The target is a BolA-like protein, with this sequence: MDALTADYLHKVIAERLEANLVQVQDMSGGCGLAFAVIIVSPIFQGKNKLMRHRLVNNALKQEMNSIHAFTQKVFTPEEWELQKVNYEN

The binder is an 85-residue minibinder, which starts as: PRRRRRRRRNYTLPGGETYPVDEVEYETEEEAEEELENIVESHTIIDEDGNQVEIFLVEEEEEEGGRRRRRFYPIFNLFRRRRRR

Here is the predicted structure of the unmutated complex.
């Protein structure tokens, strides 16, 4: 099996979740086994937090089969404007 | 009124830290939404049995002073995968 890459995840997350901003970090030292993502998308508006996380997991269902650890933080664009100072860039 | 199966298991999250997590089966999404209102982040991991589990980090505001505390909340088993049997 080919390992997933951060670039691949970035692309599919941006497409499938209509994200305005996506950040993907490989947490496994480049091995493609563990990722941390930040997703900013207007599709999260009107959805509670649990539903947002489930929306992401459903969109990435196939990819989740290959990932050992996946950390996600999700925001609407409005929420991101308030939170982005916490991520310093 | 929370009379569900409940197990406490330790899980190692991305970053290598291990946390005790109360594993609870929710019957409906509305039930989970009430308990998991302020999710900060989620972790989807493979446990020791090879099952895919979701762990939610929930932020709880401290009543005094507005400090925030983080609690790890139970696995929601809708996305569990069994590797064996």
């Amino acid at each position: 099996m080919d390992a997933l890459t951060a670039d691949y995840l970035h692309k599919v997350i941006a497409e499938r979740l209509e994200a305005n901003l996506v950040q993907v970090q490989d947490m496994s030292g480049g091995c493609g086994l563990a990722f941390a993502v930040i997703i900013v998308s207007p599709i999260f508006q009107g959805k509670n937090k649990l539903m947002r996380h489930r929306l992401v997991n459903n969109a990435l269902k196939q990819e989740m089969n290959s990932i050992h650890a996946f950390t996600q933080k999700v925001f609407t664009p409005e929420e991101w404007e308030l939170q982005k100072v916490n991520y310093e860039n | 009124p929370r009379r569900r199966r409940r197990r406490r298991r330790n899980y190692t999250l991305p970053g290598g830290e291990t946390y005790p997590v109360d594993e609870v089966e929710y019957e409906t999404e509305e039930e989970a939404e009430e308990e998991l209102e302020n999710i900060v982040e989620s972790h989807t991991i493979i446990d020791e049995d090879g099952n895919q589990v979701e762990i939610f980090l929930v932020e709880e505001e401290e009543e005094e002073g507005g400090r925030r505390r983080r609690r790890f909340y139970p696995i929601f088993n809708l996305f569990r995968r069994r590797r064996r049997r």

The site has two parts. One is a target strand running from A69 to K73, which pairs with the binder's third strand through backbone hydrogen bonds from binder S42 and T44. The other is helical, with target K49, L50, H53, R54 and N57, and M64 further along. Here binder I39 and F56 supply hydrophobic packing, and binder E29 forms a salt bridge with target R54.

Every structure here is computed rather than measured, as is every verdict on whether binding rises, falls or holds. Each design mutates the best one so far, the working design, and is compared with it.

## Design 1

I39L and E54S make no real difference to predicted complex formation. In a binder loop, leucine keeps isoleucine's packing on target K49 and H53, loses target L50, and adds a backbone hydrogen bond to K49. The short serine gives up a hydrogen bond to target N57, which binder T44 picks up. The trades may cancel, and neither mutation is kept.

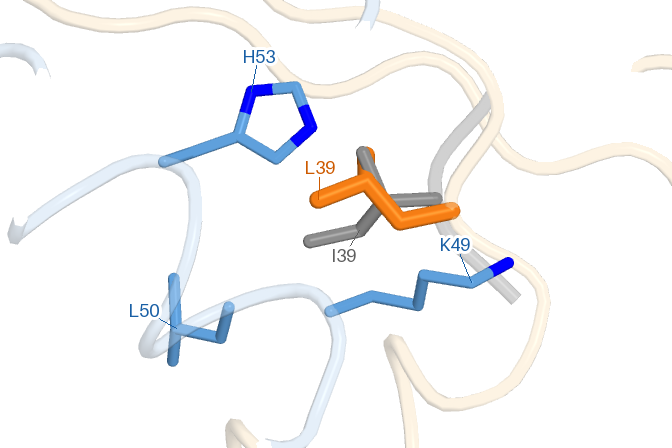
I39L beside target K49, L50 and H53, with the old side chain gray, the new one orange and target residues blue. Dashes in these pictures mark polar contacts in a single prediction; the description keeps to bonds found in a majority of the models.

## Design 2

Incorporating E37D, S42N, T44Y and F76D is predicted to reduce affinity sharply, leaving no reliable pose. Binder S42 had hydrogen-bonded to target H53 and Q72, and T44 had packed on target M64. Larger side chains may crowd this paired strand, though the other two mutations, at positions with little target contact, could also be responsible.

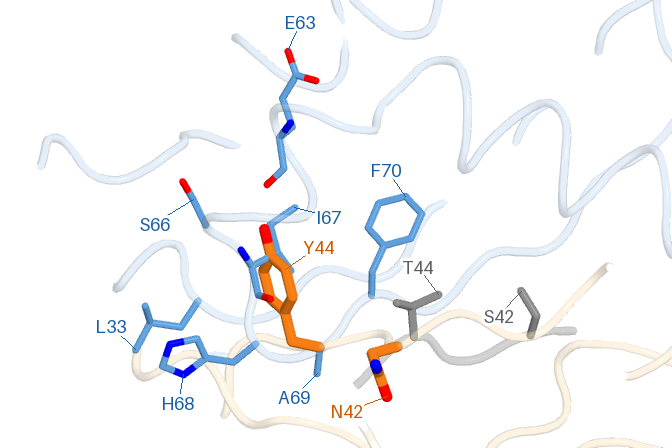
S42N and T44Y laid onto the earlier pose, near target L33, E63 and S66 to F70.

## Design 3

With E17V, T44V, P74R and R85Q, the modelled complex seems more tightly bound. Only position 44 steadily touches the target. Valine has threonine's shape with a methyl in place of the hydroxyl, and keeps both the packing on target M64 and the backbone bond to target F70. A nonpolar group plausibly suits methionine, but no mutation is isolated. All four enter the working design.

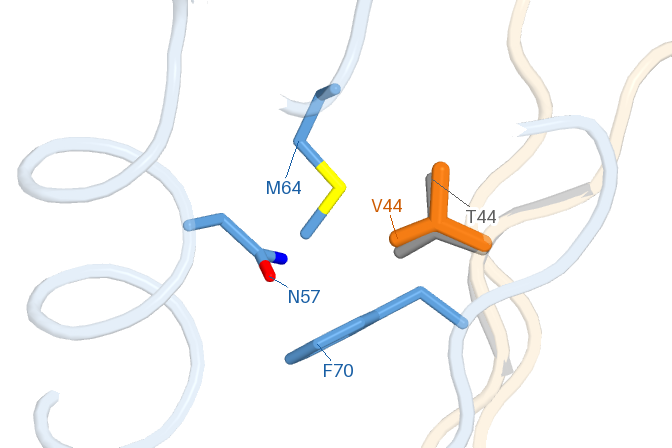
T44V with target N57, M64 and F70.

## Design 4

Q52K and F56Y leave the predicted interaction essentially undisturbed. On the binder's fourth strand, lysine bonds to the backbone of target M64 as glutamine did, and tyrosine packs on target L50 and H53 as phenylalanine did. Binder E54 loses its bond to target N57. The working design stays as it is.

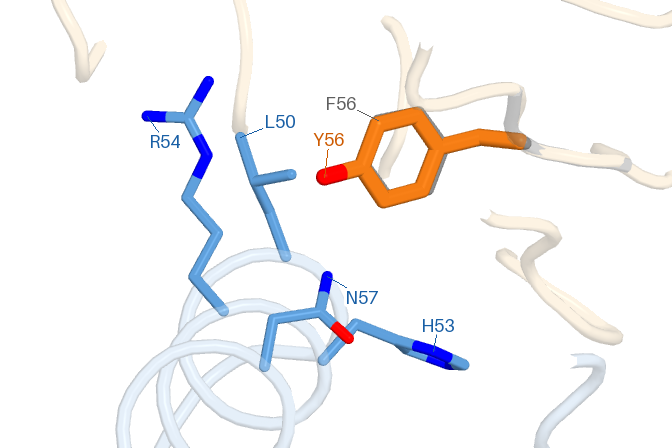
F56Y with target L50, H53, R54 and N57.

## Design 5

For L36E, N38D, S42K and E54G, the computed change in binding is a large decrease, and the binder finds no dependable pose. Lysine replaces the small serine tucked against target H53 and Q72, while glycine removes the side chain that bonded to target N57 and may loosen its own strand. The two new acids replace loop residues that only grazed target K49. Crowding at 42 is one possible cause.

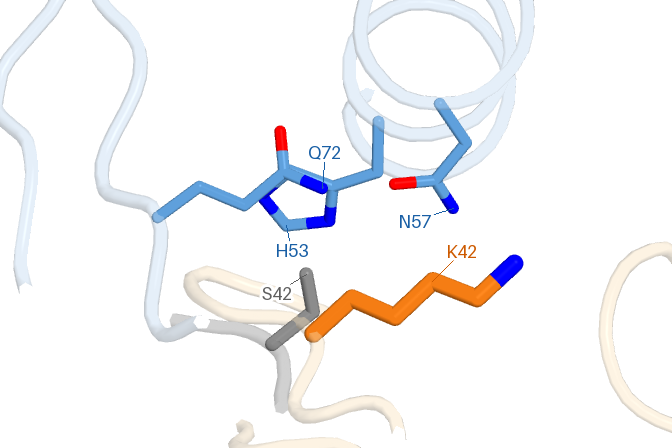
S42K with target H53, N57 and Q72.

## Design 6

With Y19R, Q52K, E54T and L78I, predicted binding goes up. Binder K52 now bonds to the backbone of both target M64 and I67, a natural job for a long, flexible donor. Threonine gives up the bond to target N57 but is well suited to a strand. Positions 19 and 78 make no steady contact.

Elsewhere, binder N38 gains a hydrogen bond to target K49, and binder I46 loses its backbone bond to target H68. Q52K brought no gain in design 4, so the combination may matter. All four carry forward, in a working design where binder Y26 also hydrogen-bonds to target R54.

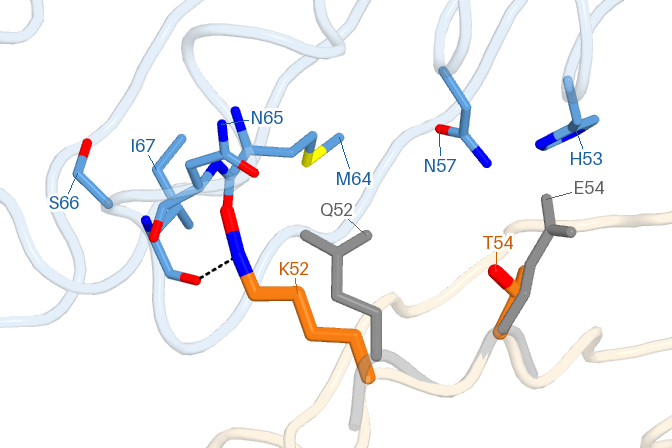
Q52K and E54T with target H53, N57 and M64 to I67.

## Design 7

The predicted consequence of E37Y, N38Q, E41A and I46L is a heavy loss of binding. Alanine still touches target K73 but cannot form glutamate's salt bridge, and Q38 drops the bond to target K49. Leucine keeps the packing on target H68, and position 37 stays peripheral. Binder Y26 also lets go of target R54, and V44 of target M64, so the damage looks distributed.

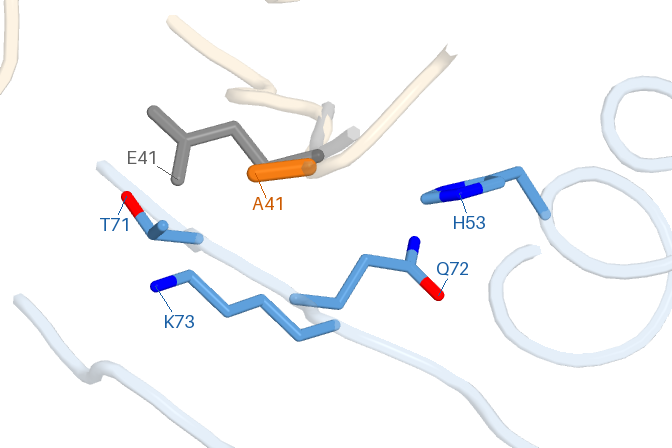
E41A with target H53, T71, Q72 and K73.

## Design 8

Introducing E29Q, E37Q, N38Q and K52Y is expected to cut affinity steeply. In the binder's helix, neutral Q29 reduces the salt bridge with target R54 to a hydrogen bond, and binder Y26 loses R54 too. Q38 again misses target K49. Tyrosine preserves both of lysine's bonds to the target backbone, so the contacts point more toward the weakened hold on R54 and K49.

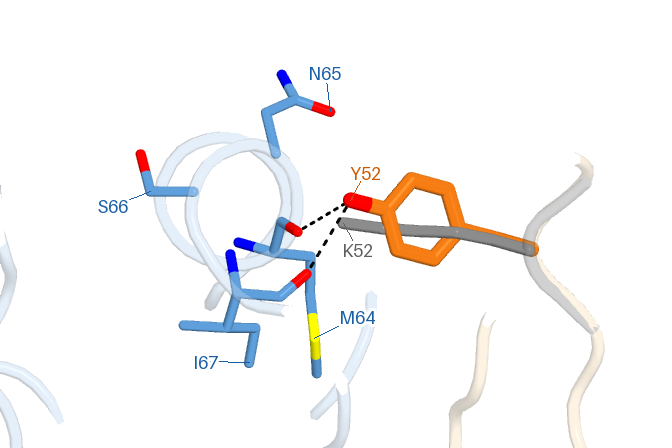
K52Y with target M64, N65, S66 and I67.

## Design 9

With P14A, V40S, V44T and K52Y, the complex seems more loosely bound in the model. Alanine loses proline's packing on target A69, while position 40 remains marginal. T44 adds a hydrogen bond to target N57, and Y52 shifts one backbone bond from target I67 to N65 and packs on M64. These and other new contacts apparently cannot offset the losses, which include the bonds from binder Y26 and N38 to target R54 and K49.

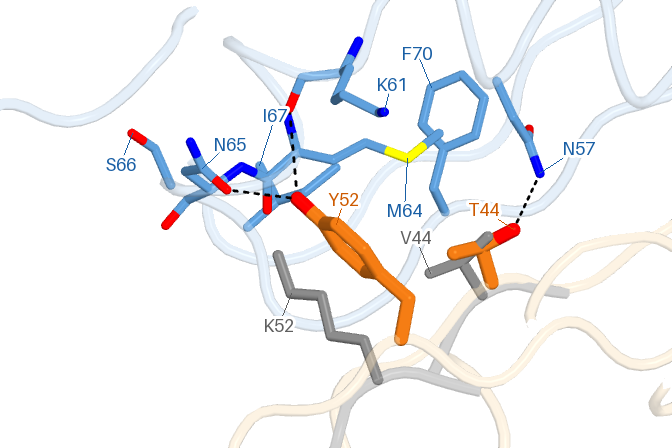
K52Y and V44T with target N57, K61, M64 to I67 and F70.

## Design 10

D22L and F56Y reinforce the predicted interaction. The contacts do not explain why: position 22 has no steady target contact before or after, and Y56 keeps the packing on target L50 while losing H53. Leucine suits a strand better than aspartate and may steady the binder, but its effect is not isolated. Both mutations join the working design.

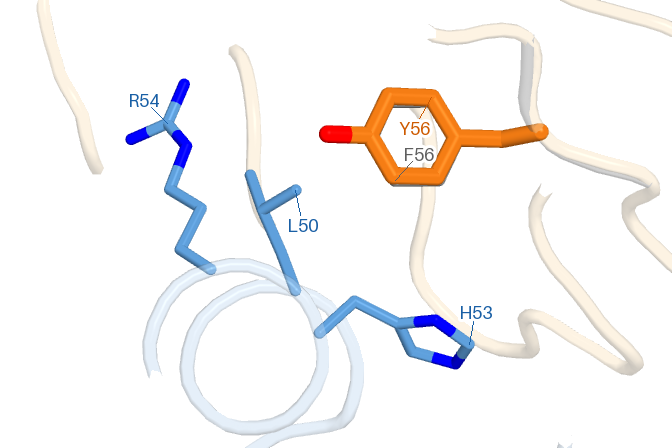
F56Y with target L50, H53 and R54.

## Design 11

For P14E, E29S, E37K and I75L, the computed result is a large drop in binding. E14 trades packing on target A69 for a hydrogen bond to target T71. S29 is too short and lacks the charge to keep the salt bridge with target R54. K37 puts a positive charge near target K49, and L75 loses faint contact with target L50 and R54. Binder Y26 and N38 lose their bonds as well, which extra packing on L50 and H53 does not appear to repay.

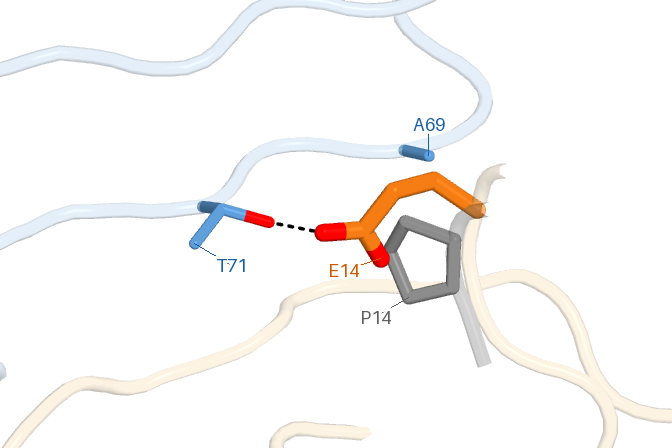
P14E with target A69 and T71.

## Design 12

With E37P and V53I, predicted binding falls a long way. Binder position 37 only brushes target K49 either way, and binder position 53 makes no steady contact. Proline restricts the backbone and might reshape its loop, so the effect could be indirect. Some packing is gained elsewhere, but binder Y26 again loses target R54.

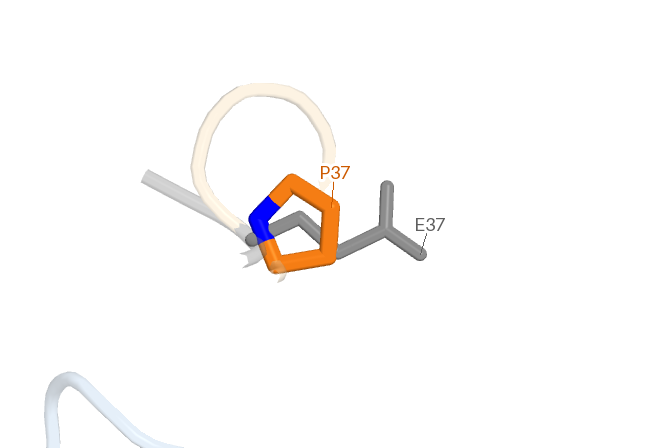
E37P, with no target residue close enough to draw.

## Design 13

R6V and V40L have no appreciable consequence for the modelled complex. Binder position 6 has no steady target contact, and leucine at 40 skims target Q72 and K73 just as valine did. There seems to be room for the extra carbon but little for it to do. Neither mutation is kept.

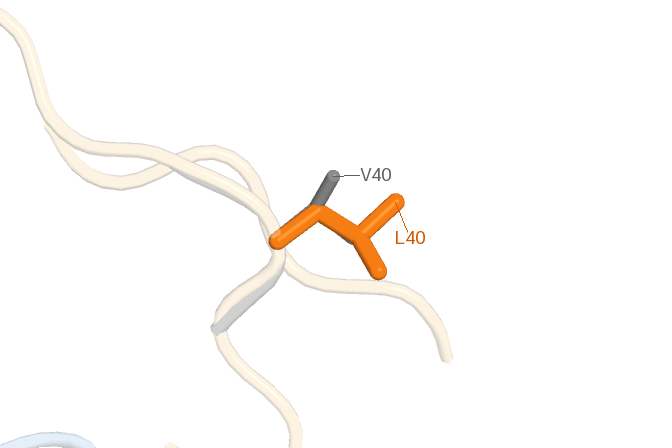
V40L, with no target residue near enough to show.

## Design 14

Incorporating P14I, Y26V, A32G and I39G is predicted to weaken binding severely, with no credible pose remaining. Valine cannot make tyrosine's bond to target R54, and glycine at 39 removes the side chain that packed on target K49, L50 and H53. Glycine at 32 may also destabilize the binder's helix, and the proline that sat on target A69 is gone. Any of these could contribute.

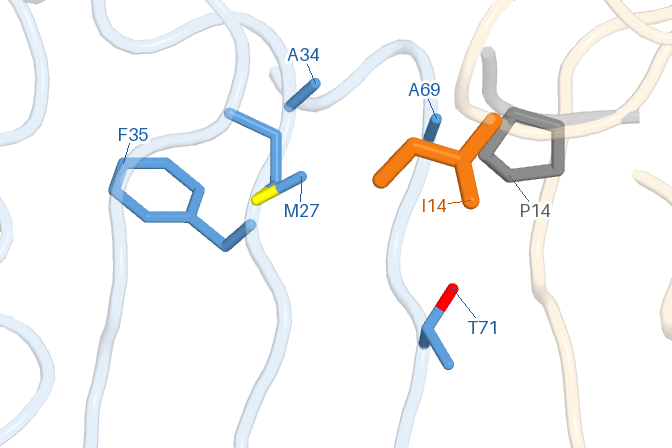
P14I with target M27, A34, F35, A69 and T71.

## Design 15

With E33Q, E41D, I46P and Y56S, the complex seems far more loosely bound, and the prediction settles on no clear pose. The original residues touched target N48, K73, H68 and L50, respectively. Aspartate keeps the charge at 41 but shortens its reach, proline tends to disrupt a strand, and serine cannot replace an aromatic ring's packing. The blame cannot be narrowed further.

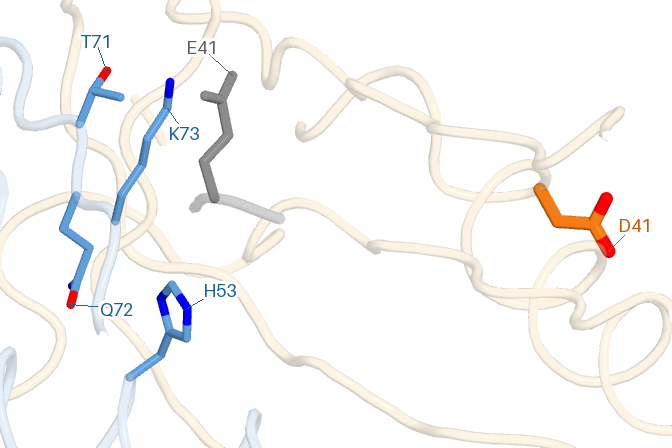
E41D laid onto the earlier pose, with target H53, T71, Q72 and K73.

## Design 16

E37P and V40L badly undermine the predicted interaction. Both positions have only glancing target contact before and after, but binder Y26 once more loses its bond to target R54. Since V40L was tolerated in design 13 and E37P also appears in design 12, the proline is the likely cause.

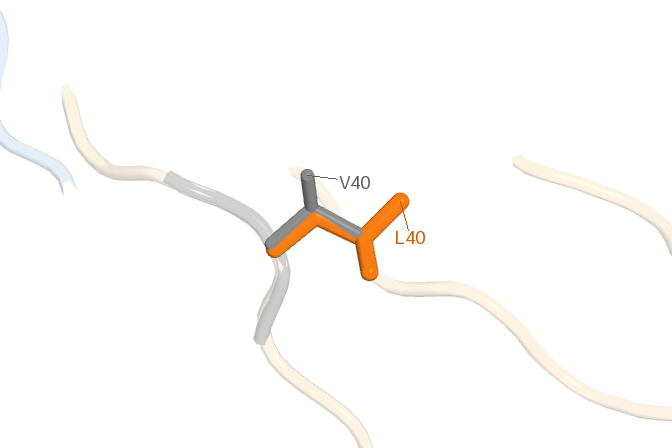
V40L, with no target residue within drawing range.

## Design 17

For A32F and E33M, the computed change in binding is a decrease. In the binder's helix, methionine still packs on target N48 but loses glutamate's hydrogen bond to it. The bulky F32 finds no steady contact where alanine grazed target L50. Binder Y26 and N38 lose their bonds too, suggesting that added hydrophobic bulk here does not make up for polar contacts.

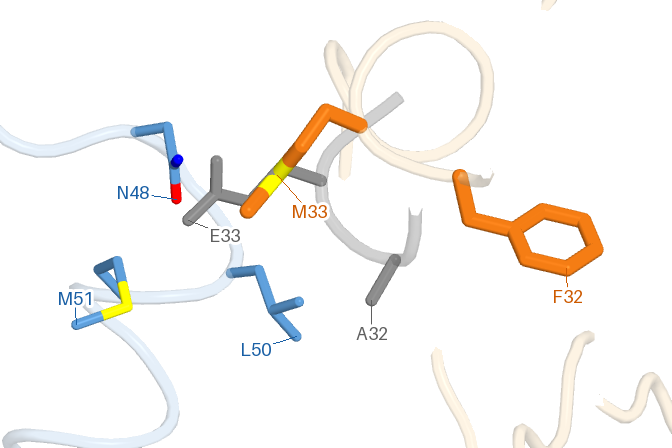
E33M and A32F with target N48, L50 and M51.

## Design 18

With I39V, E41V, V44L and K52Q, predicted binding goes down sharply. The smaller V39 keeps target K49 and H53 but loses L50, and V41 touches target K73 without a salt bridge. L44 and Q52 preserve their predecessors' contacts around target M64. Position 39 also lost L50 in design 1 with no net penalty, which makes the missing charge at 41 the stronger suspect.

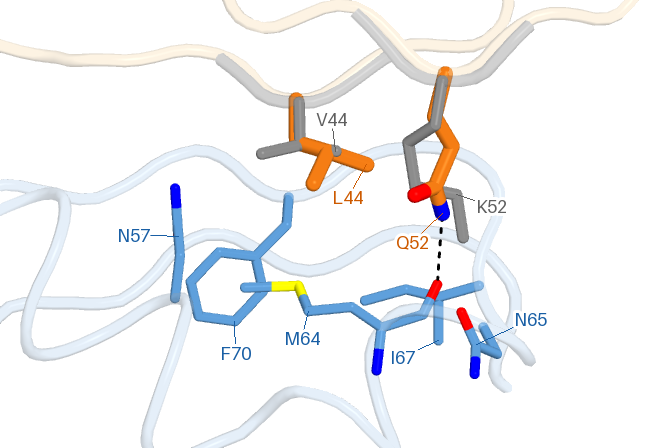
V44L and K52Q with target N57, M64, N65, I67 and F70.

## Design 19

The predicted consequence of P14W, I39E, E41T and H43Q is a major loss, with no trustworthy pose. Tryptophan is far larger than the proline on target A69, and E39 puts a charge where isoleucine packed against the target helix. Threonine cannot form a salt bridge with target K73, and glutamine replaces a histidine that both packed on and bonded to target T71. Their separate effects are unknown.

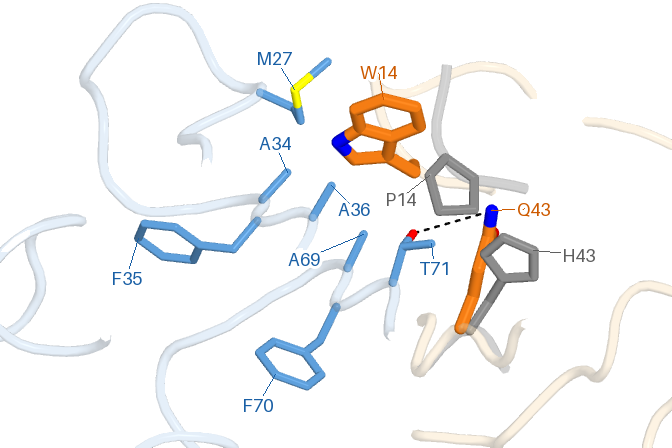
P14W and H43Q with target M27, A34 to A36 and A69 to T71.

## What this target wants

The best design overall is design 10: PRRRRRRRRNYTLPGGVTRPVLEVEYETEEEAEEELENIVESHVIIDEDGNKVTIYLVEEEEEEGGRRRRRFYRIFNIFRRRRRQ

It carries E17V, Y19R, D22L, T44V, Q52K, E54T, F56Y, P74R, L78I and R85Q. It is predicted to bind far better than the start, with a confidently modelled interface.

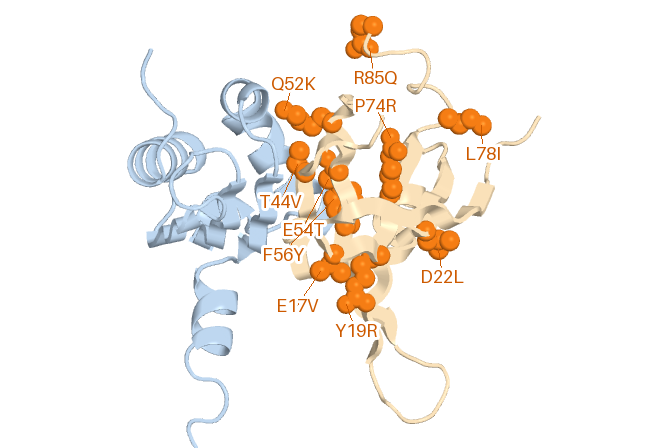
The final complex, with the target pale blue, the binder pale orange and side chains that differ from the start as orange spheres.

The predictions favor a binder strand paired with target F70 and Q72. Along it, they favor glutamate at 41 for target K73, a small serine at 42 for target H53 and Q72, histidine at 43 for target T71, and compact hydrophobic residues at 44 and 46 for target M64 and H68. Nearby, binder P14 covers target A69, and a long donor such as K52 reaches the backbone of target M64.

On the helical side, they favor a branched hydrophobic residue at binder position 39 and an aromatic ring at 56 around target L50. Polar partners surround that packing: binder E29 and Y26 for target R54, E33 for target N48, and N38 for target K49.

The changes to avoid are larger residues at binder position 42, loss of the acids at 29 and 41, and anything that pulls Y26 away from target R54. Binder E37 is also best left alone, and especially not made proline, since every design that changes it is predicted to fare far worse despite its slight contact. Because the mutations came in groups, these preferences are inferences from the overall pattern.